# Side-chain edits in a minibinder against Cmr5

The target was the CRISPR type III-B/RAMP module-associated protein Cmr5, from the Terrabacteria group.

Target sequence: MANTAPVTLSELVVEAEKIISDCFGTGGSASAGSTGRTQLSNAIDAINQAQGSIEVFINWLRYQTARENFWRTRGKNGSLGEQVYKYAEELRTRDSKNAAQNLTYFLGFLRRALVAINYLDKIPAQLRGGESQ

Starting binder sequence: SSAVLLVELKVESLEDWIEHAQEMIAKDQRMLRTGEREPGQTPASHRAEIVRLKARLPVLRASLARHQALLERVRAEAARTGGGADPEVTLSS

The two are predicted to dock like this:
């Protein structure tokens, strides 16, 4: 089933907040200080330095995930690195022409979501990946 | 516009890197004063990190200034065109 709808900024925000809530939600905020924020800034630099190549970005991210505890932070849907790389592939499949730009937006929204982690807990508990209490 | 948003995101990243660098310098200086250590750290490693981060700060600040100037330009262009076609923007380190 092909998704022919354009990727929207809202969709990128929702996915970024979902991934951050999954990996860092309940009890995870300490590992996400300024060190975590700079890891996401490095990812933004990586896609820019890859000159739009999603493949080069994914290679970089897999390498970082092997090396950095930040990227190995686990949520219900996999590690942060795995969830980000899977979404990068989805963006490429849906709109290869704009994939790098959409990925850049998404990474910026991930960083914003991490900064705002304590406010993401306004999502009703029954919607938080089965870890509600 | 999308050009404005891209540059805003870059500015935010640079601001956070500068804050991070300042925090780490302050932490290293404190650990040198107190003798406090985390695993794998030495006084020499604290001093080396301070030198490296202090050298990086002017580079980060110059990049921030360039991206802030770019942000002013893309905002002015967006306002002039009423939010029409965005200029193509390529972010840099």
């Amino acid at each position: 089933m092909a998704n022919t709808a354009p990727v929207t900024l809202s969709e990128l925000v929702v996915e970024a907040e979902k991934i951050i809530s999954d990996c860092f939600g309940t009890g995870g905020s300490a590992s996400a200080g300024s060190t975590g924020r700079t890891q996401l800034s490095n990812a933004i630099d990586a896609i820019n330095q890859a000159q739009g190549s999603i493949e080069v970005f994914i290679n970089w991210l897999r390498y970082q995930t092997a090396r950095e505890n930040f990227w190995r932070t686990r949520g219900k849907n996999g590690s942060l690195g795995e969830q980000v790389y899977k979404y990068a592939e989805e963006l490429r499949t849906r709109d290869s022409k704009n994939a790098a730009q959409n990925l850049t937006y998404f990474l910026g929204f991930l960083r914003r979501a991490l900064v705002a982690i304590n406010y993401l807990d306004k999502i009703p508990a029954q919607l938080r990946g089965g870890e509600s209490q | 516009s999308s050009a404005v948003l891209l540059v805003e995101l870059k500015v935010e990243s640079l601001e956070d890197w500068i804050e991070h660098a300042q925090e780490m310098i302050a932490k290293d200086q404190r650990m040198l004063r107190t003798g406090e250590r985390e695993p794998g750290q030495t006084p020499a490693s604290h001093r080396a990190e301070i030198v490296r981060l202090k050298a990086r700060l002017p580079v980060l600040r110059a990049s921030l200034a360039r991206h802030q100037a770019l942000l002013e330009r893309v905002r002015a262009e967006a306002a002039r065109t009423g939010g029409g076609a965005d200029p193509e923007v390529t972010l840099s380190s």

All structures and outcomes here were predicted by computer and judged at the binding interface, with nothing measured in the lab.

1. With S13Y, predicted binding weakened sharply against the starting design, which served as the first reference. S13, on the binder's first helix, had made a hydrogen bond to the target's S41. The tyrosine mutant could not be placed on the target with confidence, so its contacts were unknown. A large ring may simply not have fitted where a small serine had sat.

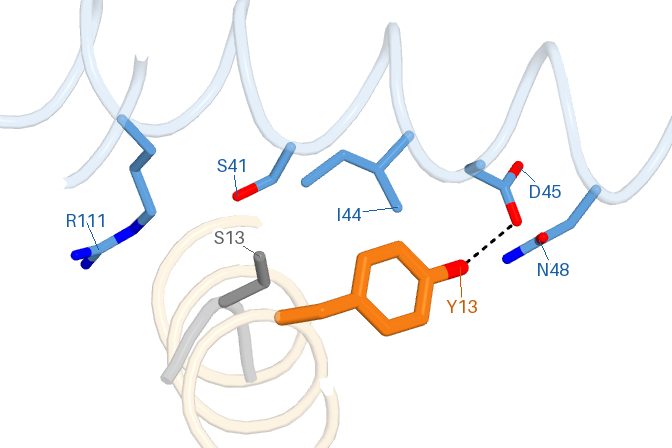
The binder's S13Y edit, with the old side chain in gray, the new one in orange, and target residues S41, I44, D45, N48 and R111 in blue. Here and below, any dashes link polar atoms that lie close in one sampled model; the discussion ignores those that don't recur across predictions.

2. With E19A, the computed affinity of the binder for the target stayed about where it was. E19, also on helix 1, had only grazed the target's R37, and alanine found no lasting partner. The hydrogen bond from binder S13 to target S41 disappeared too, at no evident cost. The reference kept its glutamate.

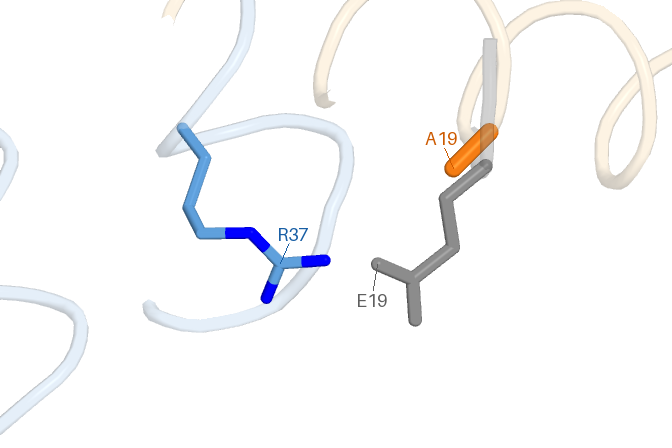
The binder's E19A edit, shown with target R37.

3. L9S made the binder bind much as before in the prediction. The binder's L9, on helix 1, had rested against target Y105, G108 and R112, whereas serine merely brushed target I44 and G108. Meanwhile, binder E8 gained a salt bridge to target R112, which may have offset the lost packing. The edit was not kept.

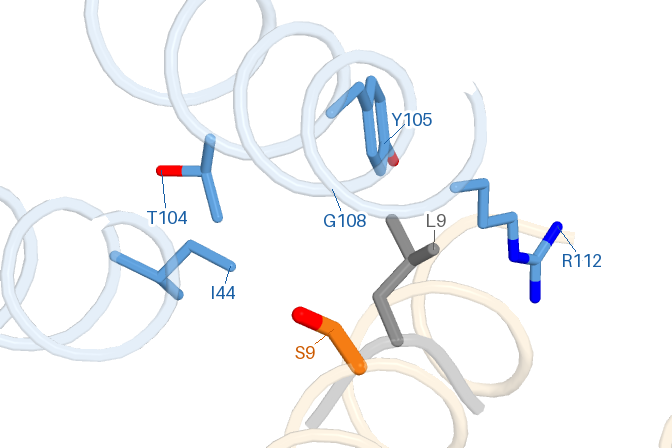
The binder's L9S edit, with target I44, T104, Y105, G108 and R112.

4. With E19D, modelled binding held steady, and the reference was unchanged. Aspartate preserved the negative charge on a shorter side chain but gave up the faint contact with target R37. Together with the alanine mutant, this suggested that binder position 19 contributed little in the starting design.

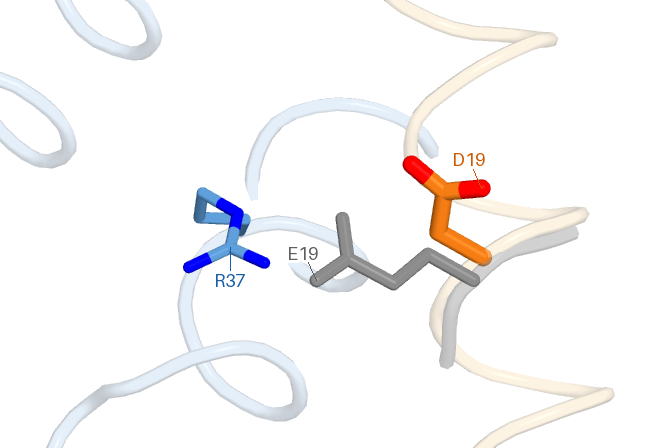
The binder's E19D edit, shown with target R37.

5. With E12D, the binder's predicted affinity for the target fell. E12, on helix 1, had formed a backbone hydrogen bond with target R111 and a salt bridge with target R112. The mutant had no reliable bound arrangement to inspect and was set aside. Since aspartate carries the same charge but is a carbon shorter, reach probably mattered here as well as charge.

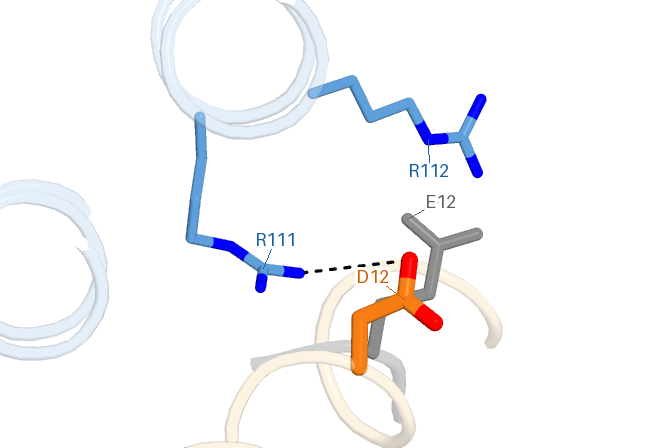
The binder's E12D edit, with target R111 and R112.

6. S93L left the binder's expected binding essentially unchanged. S93, the last residue of the binder's terminal loop, had made only glancing contact with target Q49. Leucine offered more hydrophobic surface but did not settle against the target, and the starting design remained the reference.

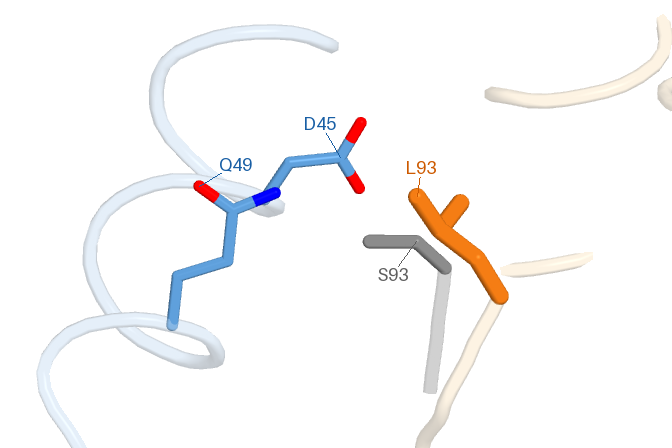
The binder's S93L edit, with target D45 and Q49.

7. With S93N, predicted binding improved. Where serine had skimmed target Q49, asparagine lay against both D45 and Q49, and its polar amide may have suited these polar neighbours. At the other end of the chain, binder S2 added a hydrogen bond and packing with target Y105, so the gain need not have come from the loop's contacts alone. This mutant became the reference, and N93 was carried forward.

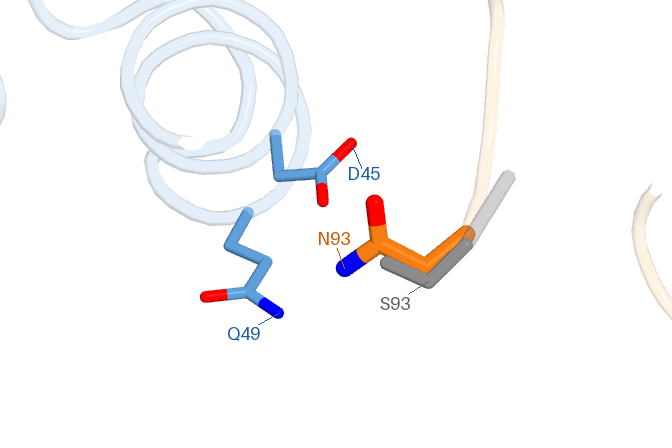
The binder's S93N edit, with target D45 and Q49.

8. With S2L, the modelled affinity dropped below that of the new reference. S2, at the start of helix 1, had both hydrogen-bonded to and leaned on target Y105. Leucine packed against Y105 and the target's L9, but the hydrogen bonding was gone. Binder L6 also lost target Q101, and binder N93 lost target D45 and Q49. New salt bridges, from binder E8 to target R112 and binder E19 to target R37, apparently did not make up the difference. Serine stayed.

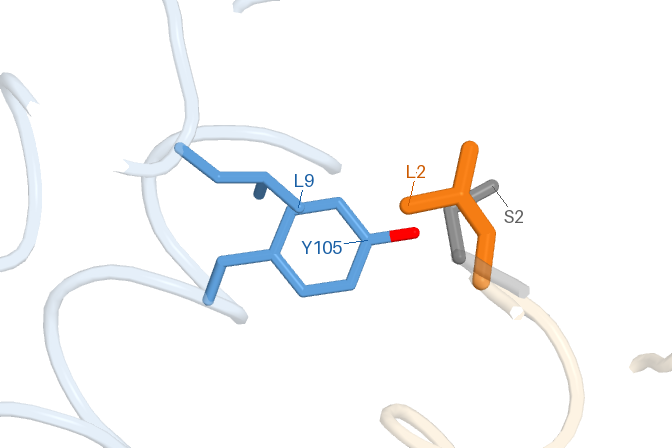
The binder's S2L edit, with target L9 and Y105.

9. L91F was predicted to make the binder bind the target worse. L91, in the terminal loop, had nestled against target N48, while phenylalanine held no stable contact. Binder N93 came away from target D45, and binder S2 lost a hydrogen bond and its packing with target Y105, although binder E19 gained a salt bridge to target R37. The bulkier ring may have shifted how the binder sat. The edit was dropped.

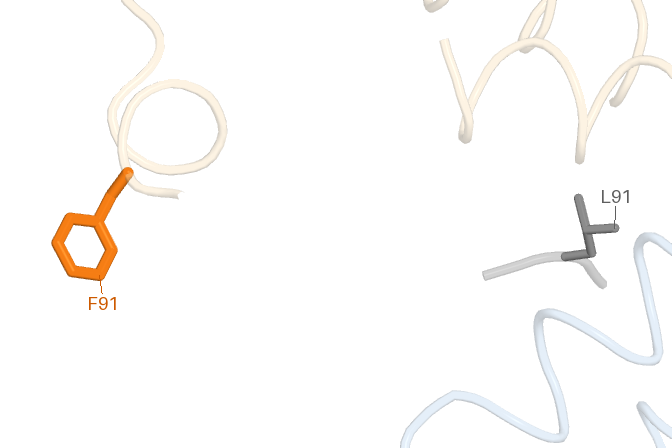
The binder's L91F edit, with the old binder laid onto the new pose and no target residue close enough to be drawn.

10. With L9F, computed binding improved greatly. Phenylalanine kept the leucine's contacts with target Y105, G108 and R112, reached target F109 as well, and made a backbone hydrogen bond with target R111. Glycine has no side chain, so G108 plausibly left room for a broad ring beside the target's aromatic residues. Elsewhere, binder E8 gained a salt bridge to target R112, and binder W17 settled against target S41 and D45. The binder did lose a hydrogen bond from S2 to target Y105, along with packing from L6 to target Q101 and from N93 to target D45. The reference now carried L9F+S93N.

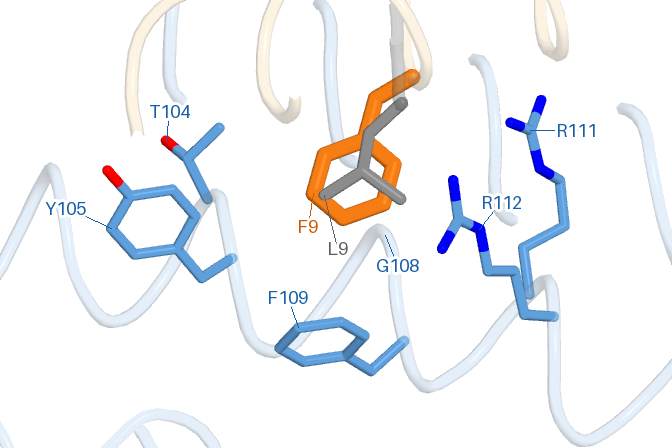
The binder's L9F edit, with target T104, Y105, G108, F109, R111 and R112.

11. With H20Y, the binder's expected affinity fell. H20, further along helix 1, had lain against target S34, T35 and T38 and hydrogen-bonded to S34. Tyrosine preserved the packing but not the bond. Nearby, binder W17 traded a hydrogen bond to target N42 for simple packing and lost touch with target D45. Histidine's compact ring, with its hydrogen-bonding nitrogens, seemed the closer match for this polar patch, and it stayed in the reference.

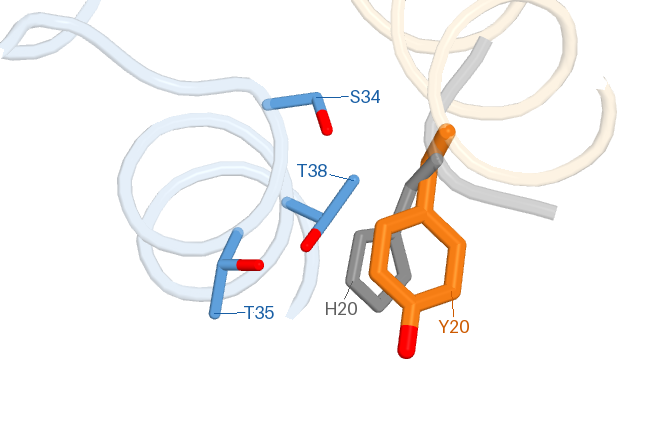
The binder's H20Y edit, with target S34, T35 and T38.

12. E8R made the binder bind far worse in the prediction. In the reference, E8 on helix 1 had formed a salt bridge with target R112. The edit put a positive charge close to that same arginine, most likely turning attraction into repulsion. It was not carried forward.

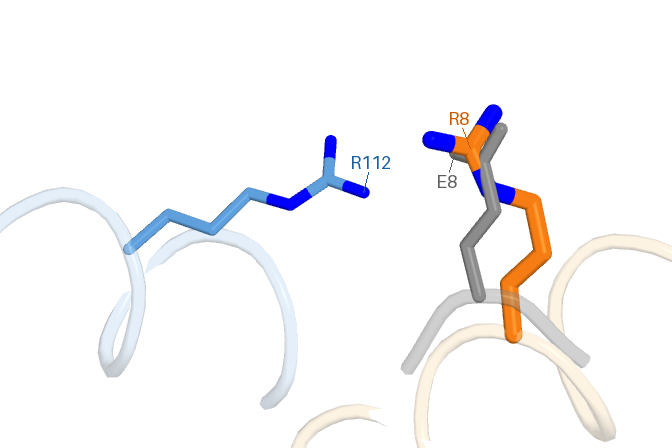
The binder's E8R edit, shown with target R112.

13. With F9Q, modelled binding weakened severely. Glutamine hydrogen-bonded to the backbone of target T104 and still touched target G108, but it lost the ring's packing against target Y105, F109 and R112 and the backbone bond with target R111. A new polar bond was apparently a poor trade for that coverage. Since serine and leucine had fared alike here earlier, the advantage seemed to lie in the aromatic ring more than in hydrophobicity alone. The binder kept F9.

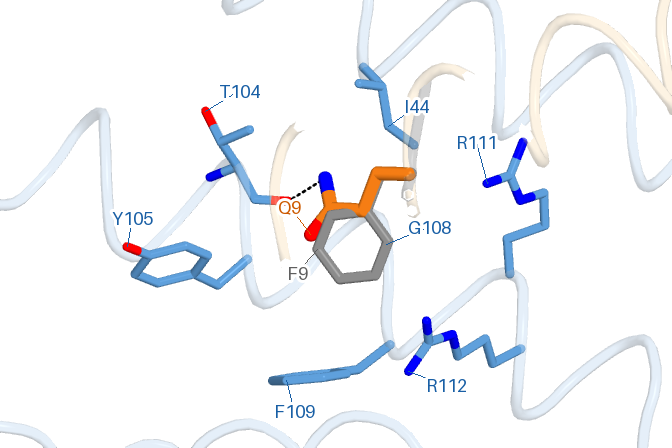
The binder's F9Q edit, with target I44, T104, Y105, G108, F109, R111 and R112.

14. With N93R, the predicted affinity remained roughly level, and the reference kept asparagine. In this background, binder N93 no longer had a persistent contact with the target, and arginine made none either. The end of the loop had helped earlier but seemed to matter less once the binder carried F9, a reminder that a residue's value can depend on the rest of the design.

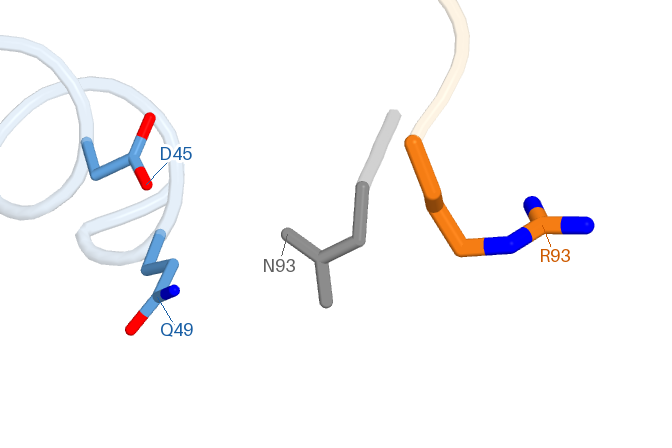
The binder's N93R edit, with target D45 and Q49.

15. E8K was computed to make the binder bind the target worse. Lysine replaced the salt bridge to target R112 with a nearby like charge, as arginine had, though the penalty was smaller. Binder L5 also lost its packing against the target's L9, while binder S2 regained a hydrogen bond to target Y105. Both positive replacements pointed to a preference for negative charge here, and E8 stayed.

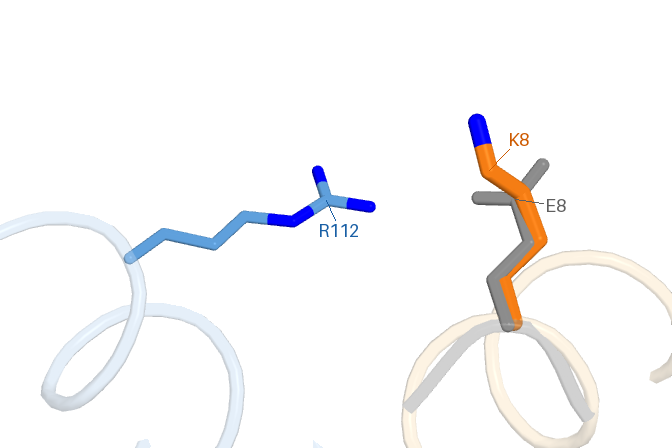
The binder's E8K edit, shown with target R112.

16. With L5G, predicted binding weakened greatly. L5, near the start of helix 1, had packed against a hydrophobic cluster formed by the target's L9, Y105 and F109, and glycine kept no consistent contact with it. Losing that packing was the likeliest cause, though glycine's flexibility may also have loosened the helix. The reference was unchanged.

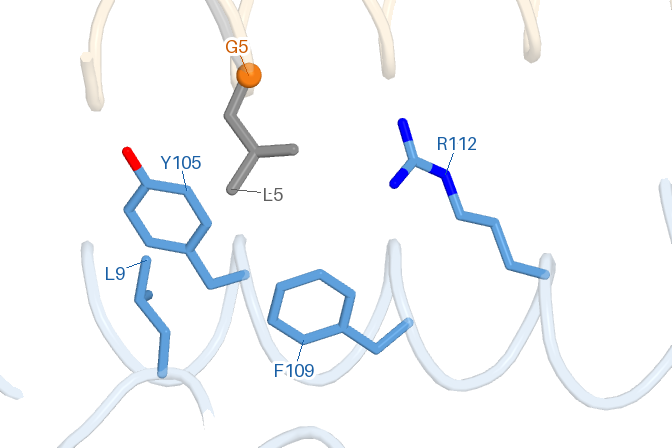
The binder's L5G edit, with target L9, Y105, F109 and R112.

The best design overall was mutant 10, carrying L9F+S93N. It was predicted to bind far better than the starting design, and its interface was modelled with confidence.

Final binder sequence: SSAVLLVEFKVESLEDWIEHAQEMIAKDQRMLRTGEREPGQTPASHRAEIVRLKARLPVLRASLARHQALLERVRAEAARTGGGADPEVTLSN

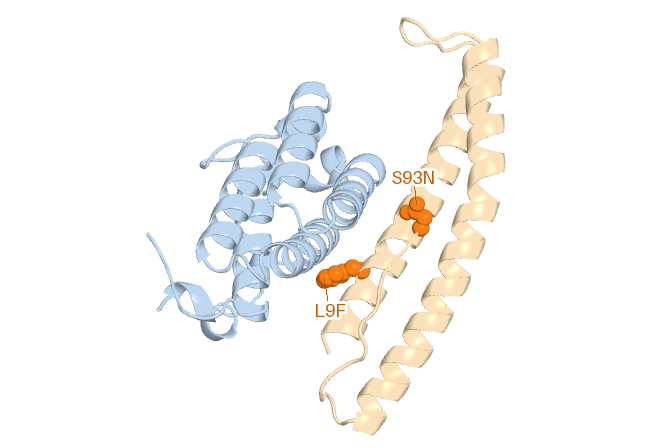
The whole final complex, with the target in pale blue, the binder in pale orange, and the side chains changed by L9F+S93N as orange spheres.

The predictions favored a binder that presented helix 1 to a helical surface of Cmr5, beginning with hydrophobic side chains. Binder L5 covered the target's L9, Y105 and F109, and binder F9 spread across target Y105, G108, F109 and R112. Position 5 favored leucine over glycine, and position 9 did best with an aromatic ring. Binder L6 added packing against target T104 and Y105 but was never varied, while position 2 did better with a small, polar serine than with leucine.

In the middle of the helix, the predictions favored acidic side chains facing the target's arginines: binder E8 against R112, and the full length of glutamate at binder E12 against R111 and R112. Binder D16, which went untested, formed salt bridges with target R37 and R111. The target's polar surface was met by compact hydrogen-bonding residues, with binder S13 at target S41 and binder H20 at target S34. Binder W17 and E23 also bonded to this surface, at N42 and S34 respectively, though neither was edited.

Binder position 19 tolerated both replacements in the starting design, although it paired with target R37 in the final one. In the binder's loop, leucine was preferred to phenylalanine at 91, and the benefit of asparagine at 93 appeared to depend on context. The changes to avoid in the binder, according to the predictions, were a positive charge at 8, a shorter acid at 12, the loss of packing at 5 or of the ring at 9, and the bulkier side chains tried at 2, 13, 20 and 91.